# Design review: an antibody Fv against a gp18-like baseplate plug domain

The target was a protein from Enterobacterales containing a cyanophage baseplate Pam3 plug gp18 domain, and the sequence used may be only one domain of it. The site comprised its N-terminal strand and flanking loop residues, together with several nearby strands and the loops between them.

Target sequence: MQLREIPLSATCQQFTISLSGRVWQMRLIWRDAAGWMLDMLSASGEPVITGIPLIPGTDLLAQYSWIDPGGRLVVVTEDEQPPGETSPGQTAKFYWLTD

Starting Fv: VH: EVQLVQSGAEVKKPGESLKISCKGSGYSRIDNNFGWVRQMPGKGLEWMGIIFPGLSDIRYSPSFQGQVTISADKSITTAYLQWSSLKASDTAMYYCARLIQSIDESSLHWGQGTLVTVSS VL: DIVMTQTPLSSPVTLGQPASISCRSSQSLLDSLGFINLYWLQQRPGQPPRLLIYEASNRASGVPDRFSGSGAGTDFTLKISRVEAEDVGVYYCMQNLQSPITFGGGTKVEIK

Computed backbone of the complex, before any changes:
Amino acid sequence: MQLREIPLSATCQQFTISLSGRVWQMRLIWRDAAGWMLDMLSASGEPVITGIPLIPGTDLLAQYSWIDPGGRLVVVTEDEQPPGETSPGQTAKFYWLTD
Amino acid sequence: EVQLVQSGAEVKKPGESLKISCKGSGYSRIDNNFGWVRQMPGKGLEWMGIIFPGLSDIRYSPSFQGQVTISADKSITTAYLQWSSLKASDTAMYYCARLIQSIDESSLHWGQGTLVTVSS
Amino acid sequence: DIVMTQTPLSSPVTLGQPASISCRSSQSLLDSLGFINLYWLQQRPGQPPRLLIYEASNRASGVPDRFSGSGAGTDFTLKISRVEAEDVGVYYCMQNLQSPITFGGGTKVEIK
Repeated sequence: MQLREIPLSATCQQFTISLSGRVWQMRLIWRDAAGWMLDMLSASGEPVITGIPLIPGTDLLAQYSWIDPGGRLVVVTEDEQPPGETSPGQTAKFYWLTD
Repeated sequence: EVQLVQSGAEVKKPGESLKISCKGSGYSRIDNNFGWVRQMPGKGLEWMGIIFPGLSDIRYSPSFQGQVTISADKSITTAYLQWSSLKASDTAMYYCARLIQSIDESSLHWGQGTLVTVSS
Repeated sequence: DIVMTQTPLSSPVTLGQPASISCRSSQSLLDSLGFINLYWLQQRPGQPPRLLIYEASNRASGVPDRFSGSGAGTDFTLKISRVEAEDVGVYYCMQNLQSPITFGGGTKVEIK
């Protein structure tokens, strides 16, 4: 099992990443009532999946098997709770996980 | 910055049990992962397995599956390698290692090694 | 398992001269994020291994620029442009594309 960190900071952000030869954009957004949310956008920035909550210890894309990204997106937190507003990059880390 | 400190050298007899340790310097439990590597006298490096304490996940090399137990203490950044019954062929240097990979950069940190000698 | 094959087994080199070490993998080391999962390690006599090169071509922190890595696919090379006395030791390639992690058999670099 290989684990590669996608470094984040505690800010809303959007960046490009290639997963198994397919280009995506990932967008991280803080929503006051819901916490940190992940959006998966196409290479051109069109929304594909929005509003994925950062639930620690699970594959964030598990319910979206049709994407077939070639790995798992996992968030790990020190307290095993969803990350707080300031947690990303400190007490919460985001990993691409492959076998 | 990252330091891995291993327990001291061991001299054992065949059939005895043994547990050796590797303590990582650094606070965050979510950053800790520990690999174990064997180096038999005069030989190359062999990957034994790895533990990801923050994910509760352990992976063994097929050659070592069922031969050793890898574990960690999530409250303390310490990993363990243990044998229930040592053999003379377990005589080797054992390293712990921590591979840190990100999309920006990667690093690999090594403990100082624990020499295990098993002789009758 | 991914088989890693190193050549030569031993590389005697005159001080100040270059050394070149080859590593071949049984399959491509390119991962799903576009990284080449090939690493070069140095083990000086009596010491633990040390990372020299990560992801085929990037020097690790504190590694002198006389060390360089290159290659893609299945063929990789570590070069030492001018060998110094402190470069004596055994060099290993390592892959971390898939479990189990595997190493090459090692190349002993020695003076003369």

Antibody residues carry the prefix H: for the heavy chain or L: for the light chain, and target residues have no prefix. Numbering is sequential along each chain and follows no antibody scheme. All structures and binding outcomes described here were computed rather than measured. Each step made one mutation in the template, meaning the best design up to that point.

## CDR-H3 and the N-terminal strand

Step 1 made the change H:S102→D, and the predicted effect was a far looser hold on the target. The serine had lain against E5 and P7 and made a backbone hydrogen bond to R4. With aspartate, the complex could not be modelled reliably, so there were no new contacts to inspect. A larger, negatively charged side chain beside the acidic E5 may have been hard to accommodate.

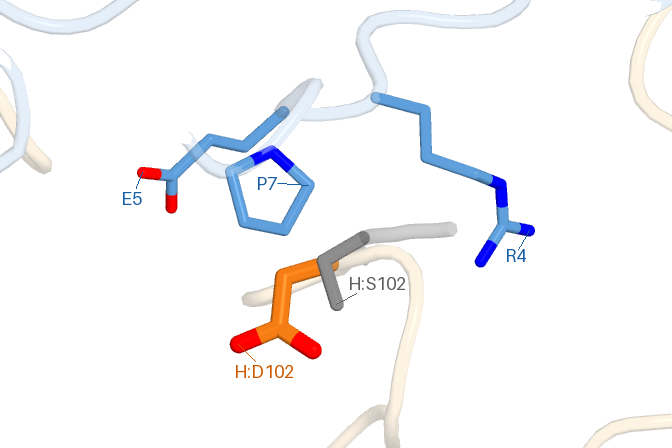
H:S102→D beside R4, E5 and P7, with the old side chain in gray, the new one in orange and target residues in blue. Throughout, dashed lines are the polar contacts of just the one model drawn; the text goes by what most predictions agree on, which may be fewer bonds.

In step 2, H:Q101→R sent predicted affinity sharply down. The glutamine had rested against R4 while its main chain hydrogen-bonded to that of E5, much as neighbouring strands pair in a sheet. Again no trustworthy arrangement of the complex emerged. Repulsion between the new arginine and R4 was a plausible cause, and the starting design remained the template.

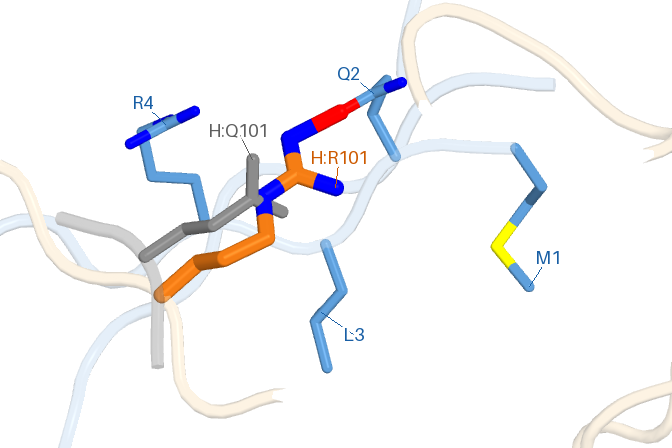
H:Q101→R with target residues M1, Q2, L3 and R4.

Taken alone, the H:I103→L variant of step 3 was predicted to bind more tightly than the template. Isoleucine had contacted R4, I6 and P7. Leucine kept I6, P7 and the main-chain hydrogen bond with E5, but let go of R4, while H:S102 lost its contact with P7. These losses did not explain the gain, although moving the branch point away from the backbone may have eased the fit against nonpolar I6 and P7. The mutation was carried forward.

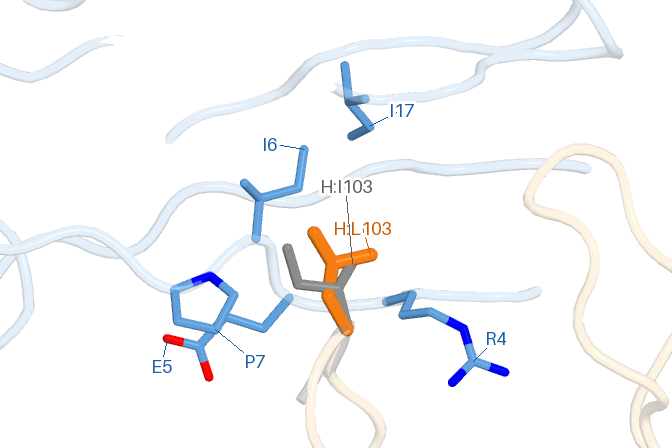
H:I103→L with target residues R4, E5, I6, P7 and I17.

## CDR-H2 at V76 and CDR-H3 near P7

When placed in the template at step 4, H:G54→Y shifted predicted binding favorably. Glycine, with no side chain, had only grazed V76, whereas tyrosine lay against both V76 and E78. The ring probably covered surface that glycine had left open, since it suits a valine and the methylene groups of a glutamate. This variant became the template.

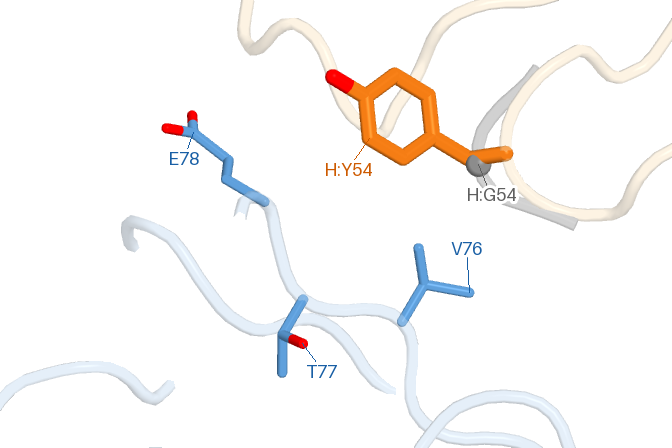
H:G54→Y with target residues V76, T77 and E78.

With H:D104→Y in step 5, predicted binding stayed about the same. Tyrosine turned a marginal touch on P7 into proper packing, but H:L103 lost a contact with R4 that had reappeared in the template. Aromatic rings often sit well on proline, yet no net benefit showed here, and the mutation was not kept.

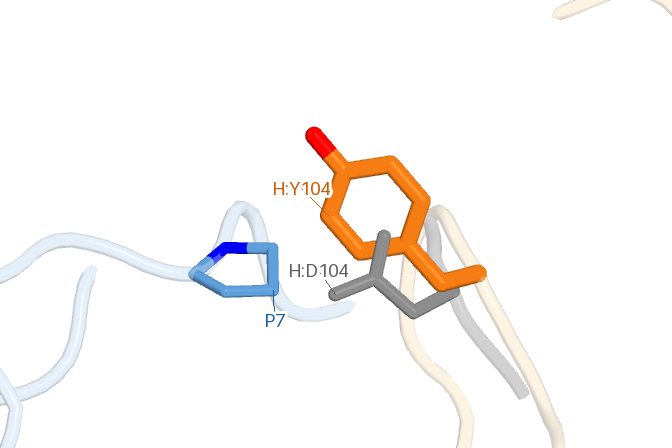
H:D104→Y with target residue P7.

The change in step 6 was H:S102→F, and the modelled hold became far looser. Phenylalanine preserved the serine's backbone hydrogen bond to R4 and its contact with E5. The losses lay elsewhere, as H:L55 parted from L3 and H:L103 from R4. Together with the aspartate result, this suggested a position that needed a small, neutral residue, with a bulky ring perhaps displacing nearby loops. Serine stayed.

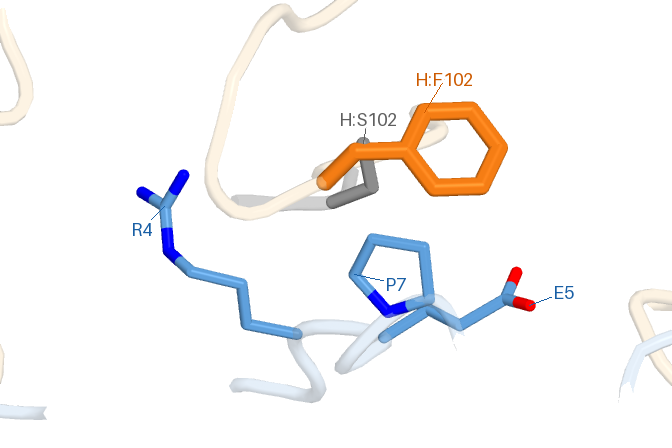
H:S102→F with target residues R4, E5 and P7.

## CDR-L1 and CDR-H2 around S20 and the N-terminus

In step 7, L:S32→D moved predicted affinity down. Serine had sat against S20, paired with it main chain to main chain, and hydrogen-bonded to W96. Aspartate touched and hydrogen-bonded to both residues, including the backbone of S20, but the pairing between main chains was gone. That loss, or the cost of partly burying a charge, may have outweighed the added contacts. The template was unchanged.

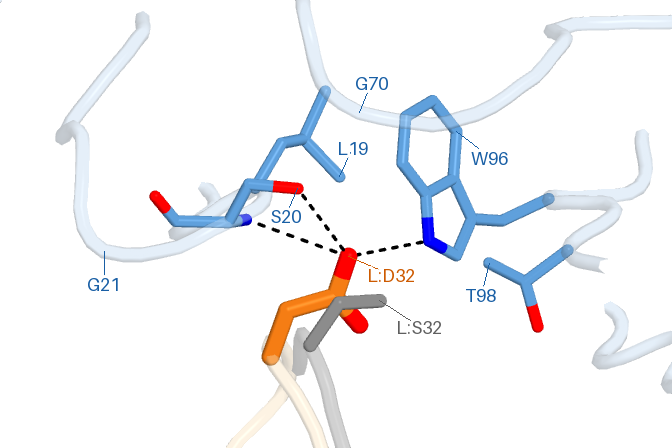
L:S32→D with target residues including L19, S20, G21 and W96.

On its own, the H:D57→V variant of step 8 was expected to bind about as tightly as the template. Either side chain lay against M1, and L:S99 gained a hydrogen bond to the M1 backbone. Meanwhile H:R59 lost its contact with M1 and its salt bridge to D99, but also escaped the like charge of R72. These shifts may have cancelled out, and aspartate was retained.

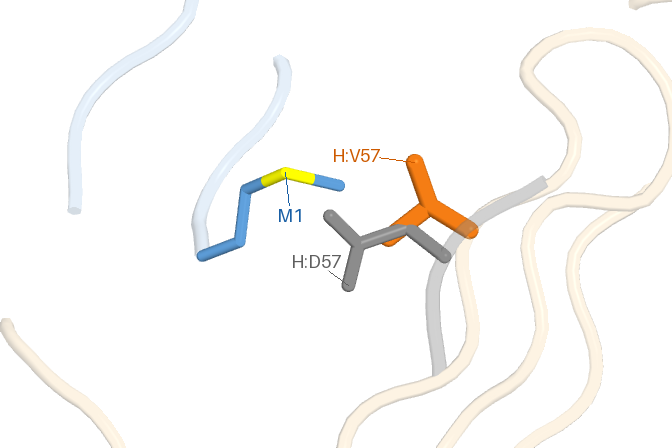
H:D57→V with target residue M1.

Introduced at step 9, L:S32→T left predicted binding about where it was. Threonine, another small residue with a neutral hydroxyl, reproduced the serine's packing and main-chain pairing with S20 and its hydrogen bond to W96. The bond from L:S99 to M1 appeared again without evident benefit, and the mutation was not adopted.

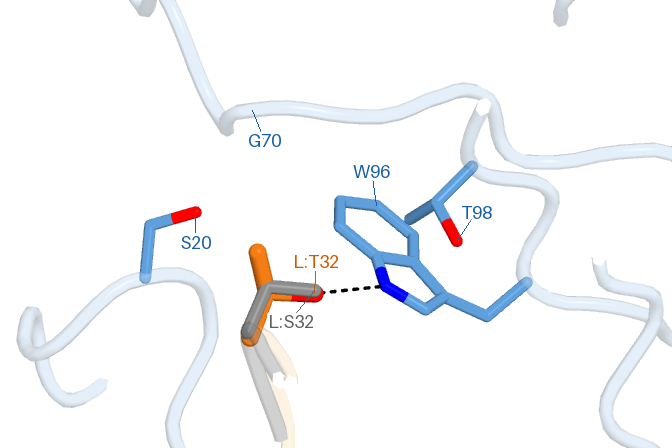
L:S32→T with target residues S20, G70, W96 and T98.

With L:Y39→D in step 10, computed binding essentially stayed put. Tyrosine had only brushed R4, and aspartate made no lasting contact with the target, although L:S99 again reached the M1 backbone. The shorter side chain was probably too distant to use the charge of R4. Tyrosine remained.

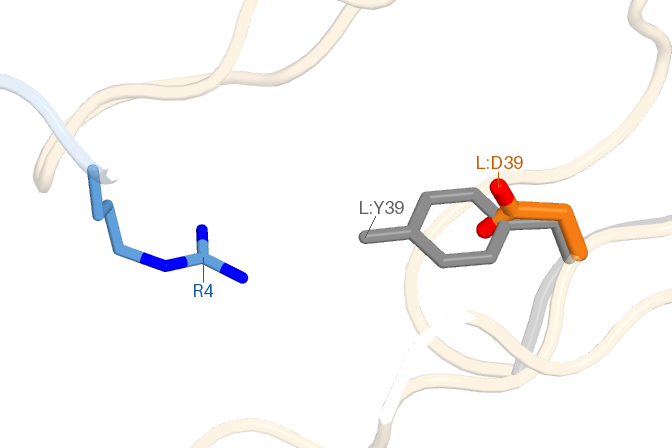
L:Y39→D with target residue R4.

Step 11 made the change H:L55→I, which loosened the predicted hold. Leucine had packed against target L3, whereas isoleucine met target L97 instead. The two side chains are alike in size and both hydrophobic, so shape was the likely cause: branching next to the backbone may have steered isoleucine away from the N-terminal strand. Leucine was kept.

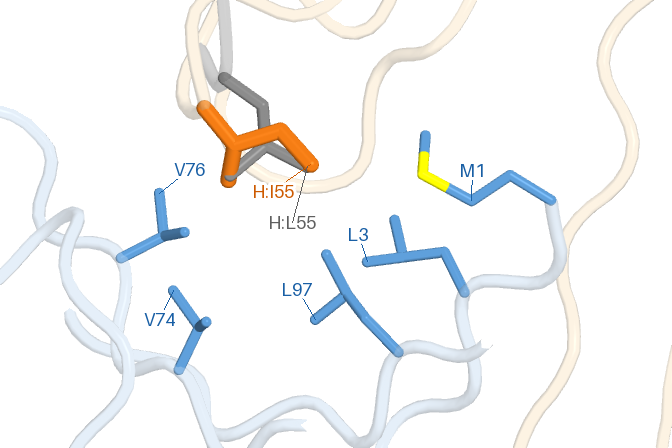
H:L55→I with target residues M1, L3, V74, V76 and L97.

## E5, R4 and the surrounding rim

In step 12, H:I100→Y moved predicted affinity up. Isoleucine had made no consistent contact with the target, while tyrosine lay against E5 and hydrogen-bonded to it. Its greater reach and its hydroxyl, a good partner for a carboxylate, probably accounted for the gain, which came even though H:L103 lost contact with R4. The mutation joined H:L103 and H:Y54 in the template.

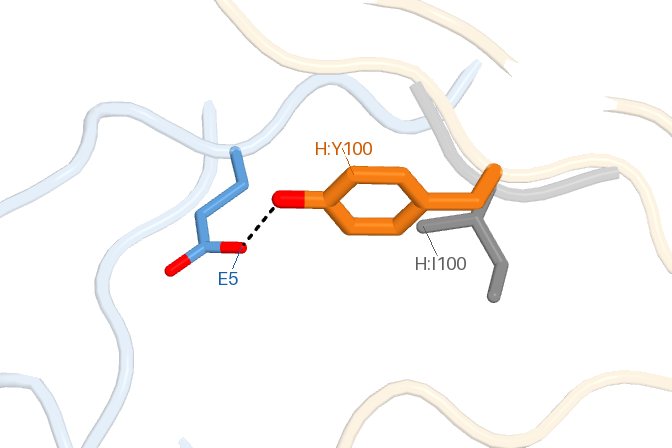
H:I100→Y with target residue E5.

Tried again on this template in step 13, the L:S32→T variant was predicted to bind about equally tightly. The contacts with S20 and W96 were once more preserved, supporting the view that the position tolerated an extra methyl group without profiting from it. Serine stayed in place.

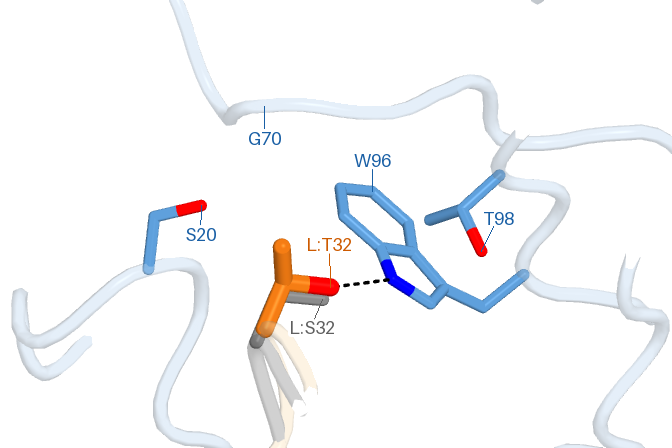
L:S32→T beside target residues S20, G70, W96 and T98.

Placed in the same template at step 14, H:D104→Y left modelled binding roughly where it was. As before, the ring settled against P7, which aspartate had scarcely reached. That contact appeared to be worth little in either background, and the mutation was dropped.

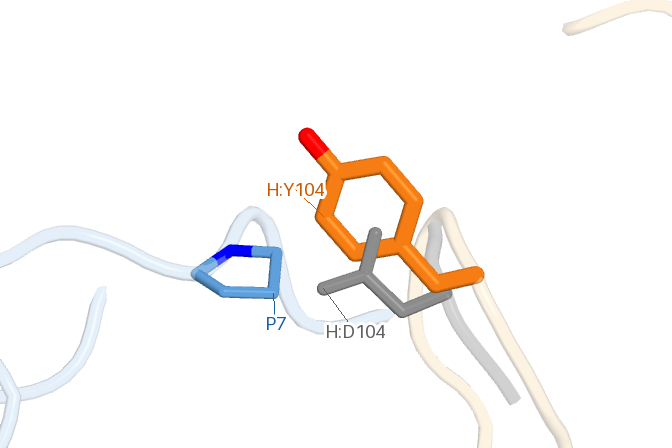
H:D104→Y beside target residue P7.

With L:N37→E in step 15, predicted binding held about level. Asparagine's hydrogen bond to Q2 gave way to a salt bridge with R4, and L:S99 bonded to the M1 backbone. Since L:D31 and L:E55 already paired with R4, another acid may have added only enough to replace the lost bond. Asparagine was retained.

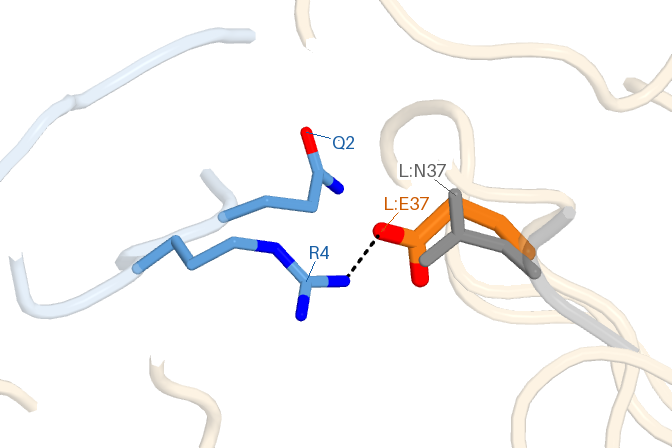
L:N37→E with target residues Q2 and R4.

The change in step 16 was H:D57→E, and the predicted hold was neither clearly tighter nor looser. Glutamate lay against M1 as aspartate had, and the L:S99 bond to M1 formed again. As with valine, the position seemed fairly indifferent to the swap, and the template stood.

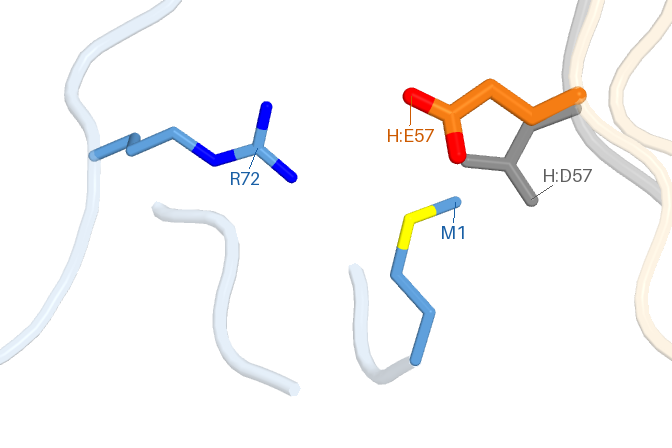
H:D57→E with target residues M1 and R72.

## The interface as a whole

The best design was the template from step 12, carrying H:G54→Y, H:I100→Y and H:I103→L. It was predicted to bind far better than the starting Fv, and its interface was modelled with confidence.

Final Fv: VH: EVQLVQSGAEVKKPGESLKISCKGSGYSRIDNNFGWVRQMPGKGLEWMGIIFPYLSDIRYSPSFQGQVTISADKSITTAYLQWSSLKASDTAMYYCARLYQSLDESSLHWGQGTLVTVSS VL: DIVMTQTPLSSPVTLGQPASISCRSSQSLLDSLGFINLYWLQQRPGQPPRLLIYEASNRASGVPDRFSGSGAGTDFTLKISRVEAEDVGVYYCMQNLQSPITFGGGTKVEIK

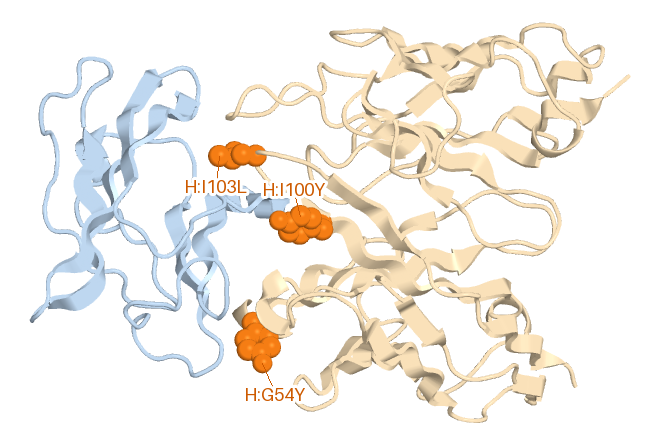
The whole final complex, with the target in pale blue, the binder in pale orange and the side chains that differ from the start as orange spheres.

The predictions favored a binder whose CDR-H3 ran along the target's N-terminal strand, with the main chains of H:Q101 and H:L103 bonded to E5. The preferred side chains were tyrosine at H:100 to reach E5, neutral glutamine at H:101, small serine at H:102, and leucine at H:103 against I6 and P7. In CDR-H2 they were an aromatic ring at H:54 over V76 and E78, and leucine at H:55 against target L3. At L:32, serine or threonine suited S20 and W96. Salt bridges from L:D31 and L:E55 to R4, and from H:D31 to K93, appeared in both the starting and final models, as did packing by H:I30 and L:L33, but none of these was tested by mutation.

The predictions weighed most heavily against an acid or a bulky ring at H:102 and arginine at H:101, and also against aspartate at L:32 and isoleucine at H:55. The substitutions tried at H:57, H:104, L:37 and L:39 made little difference. Overall, they favored preserving the main-chain pairing, matching the shape of hydrophobic side chains to their partners, and extending side chains toward E5 and the V76–E78 patch.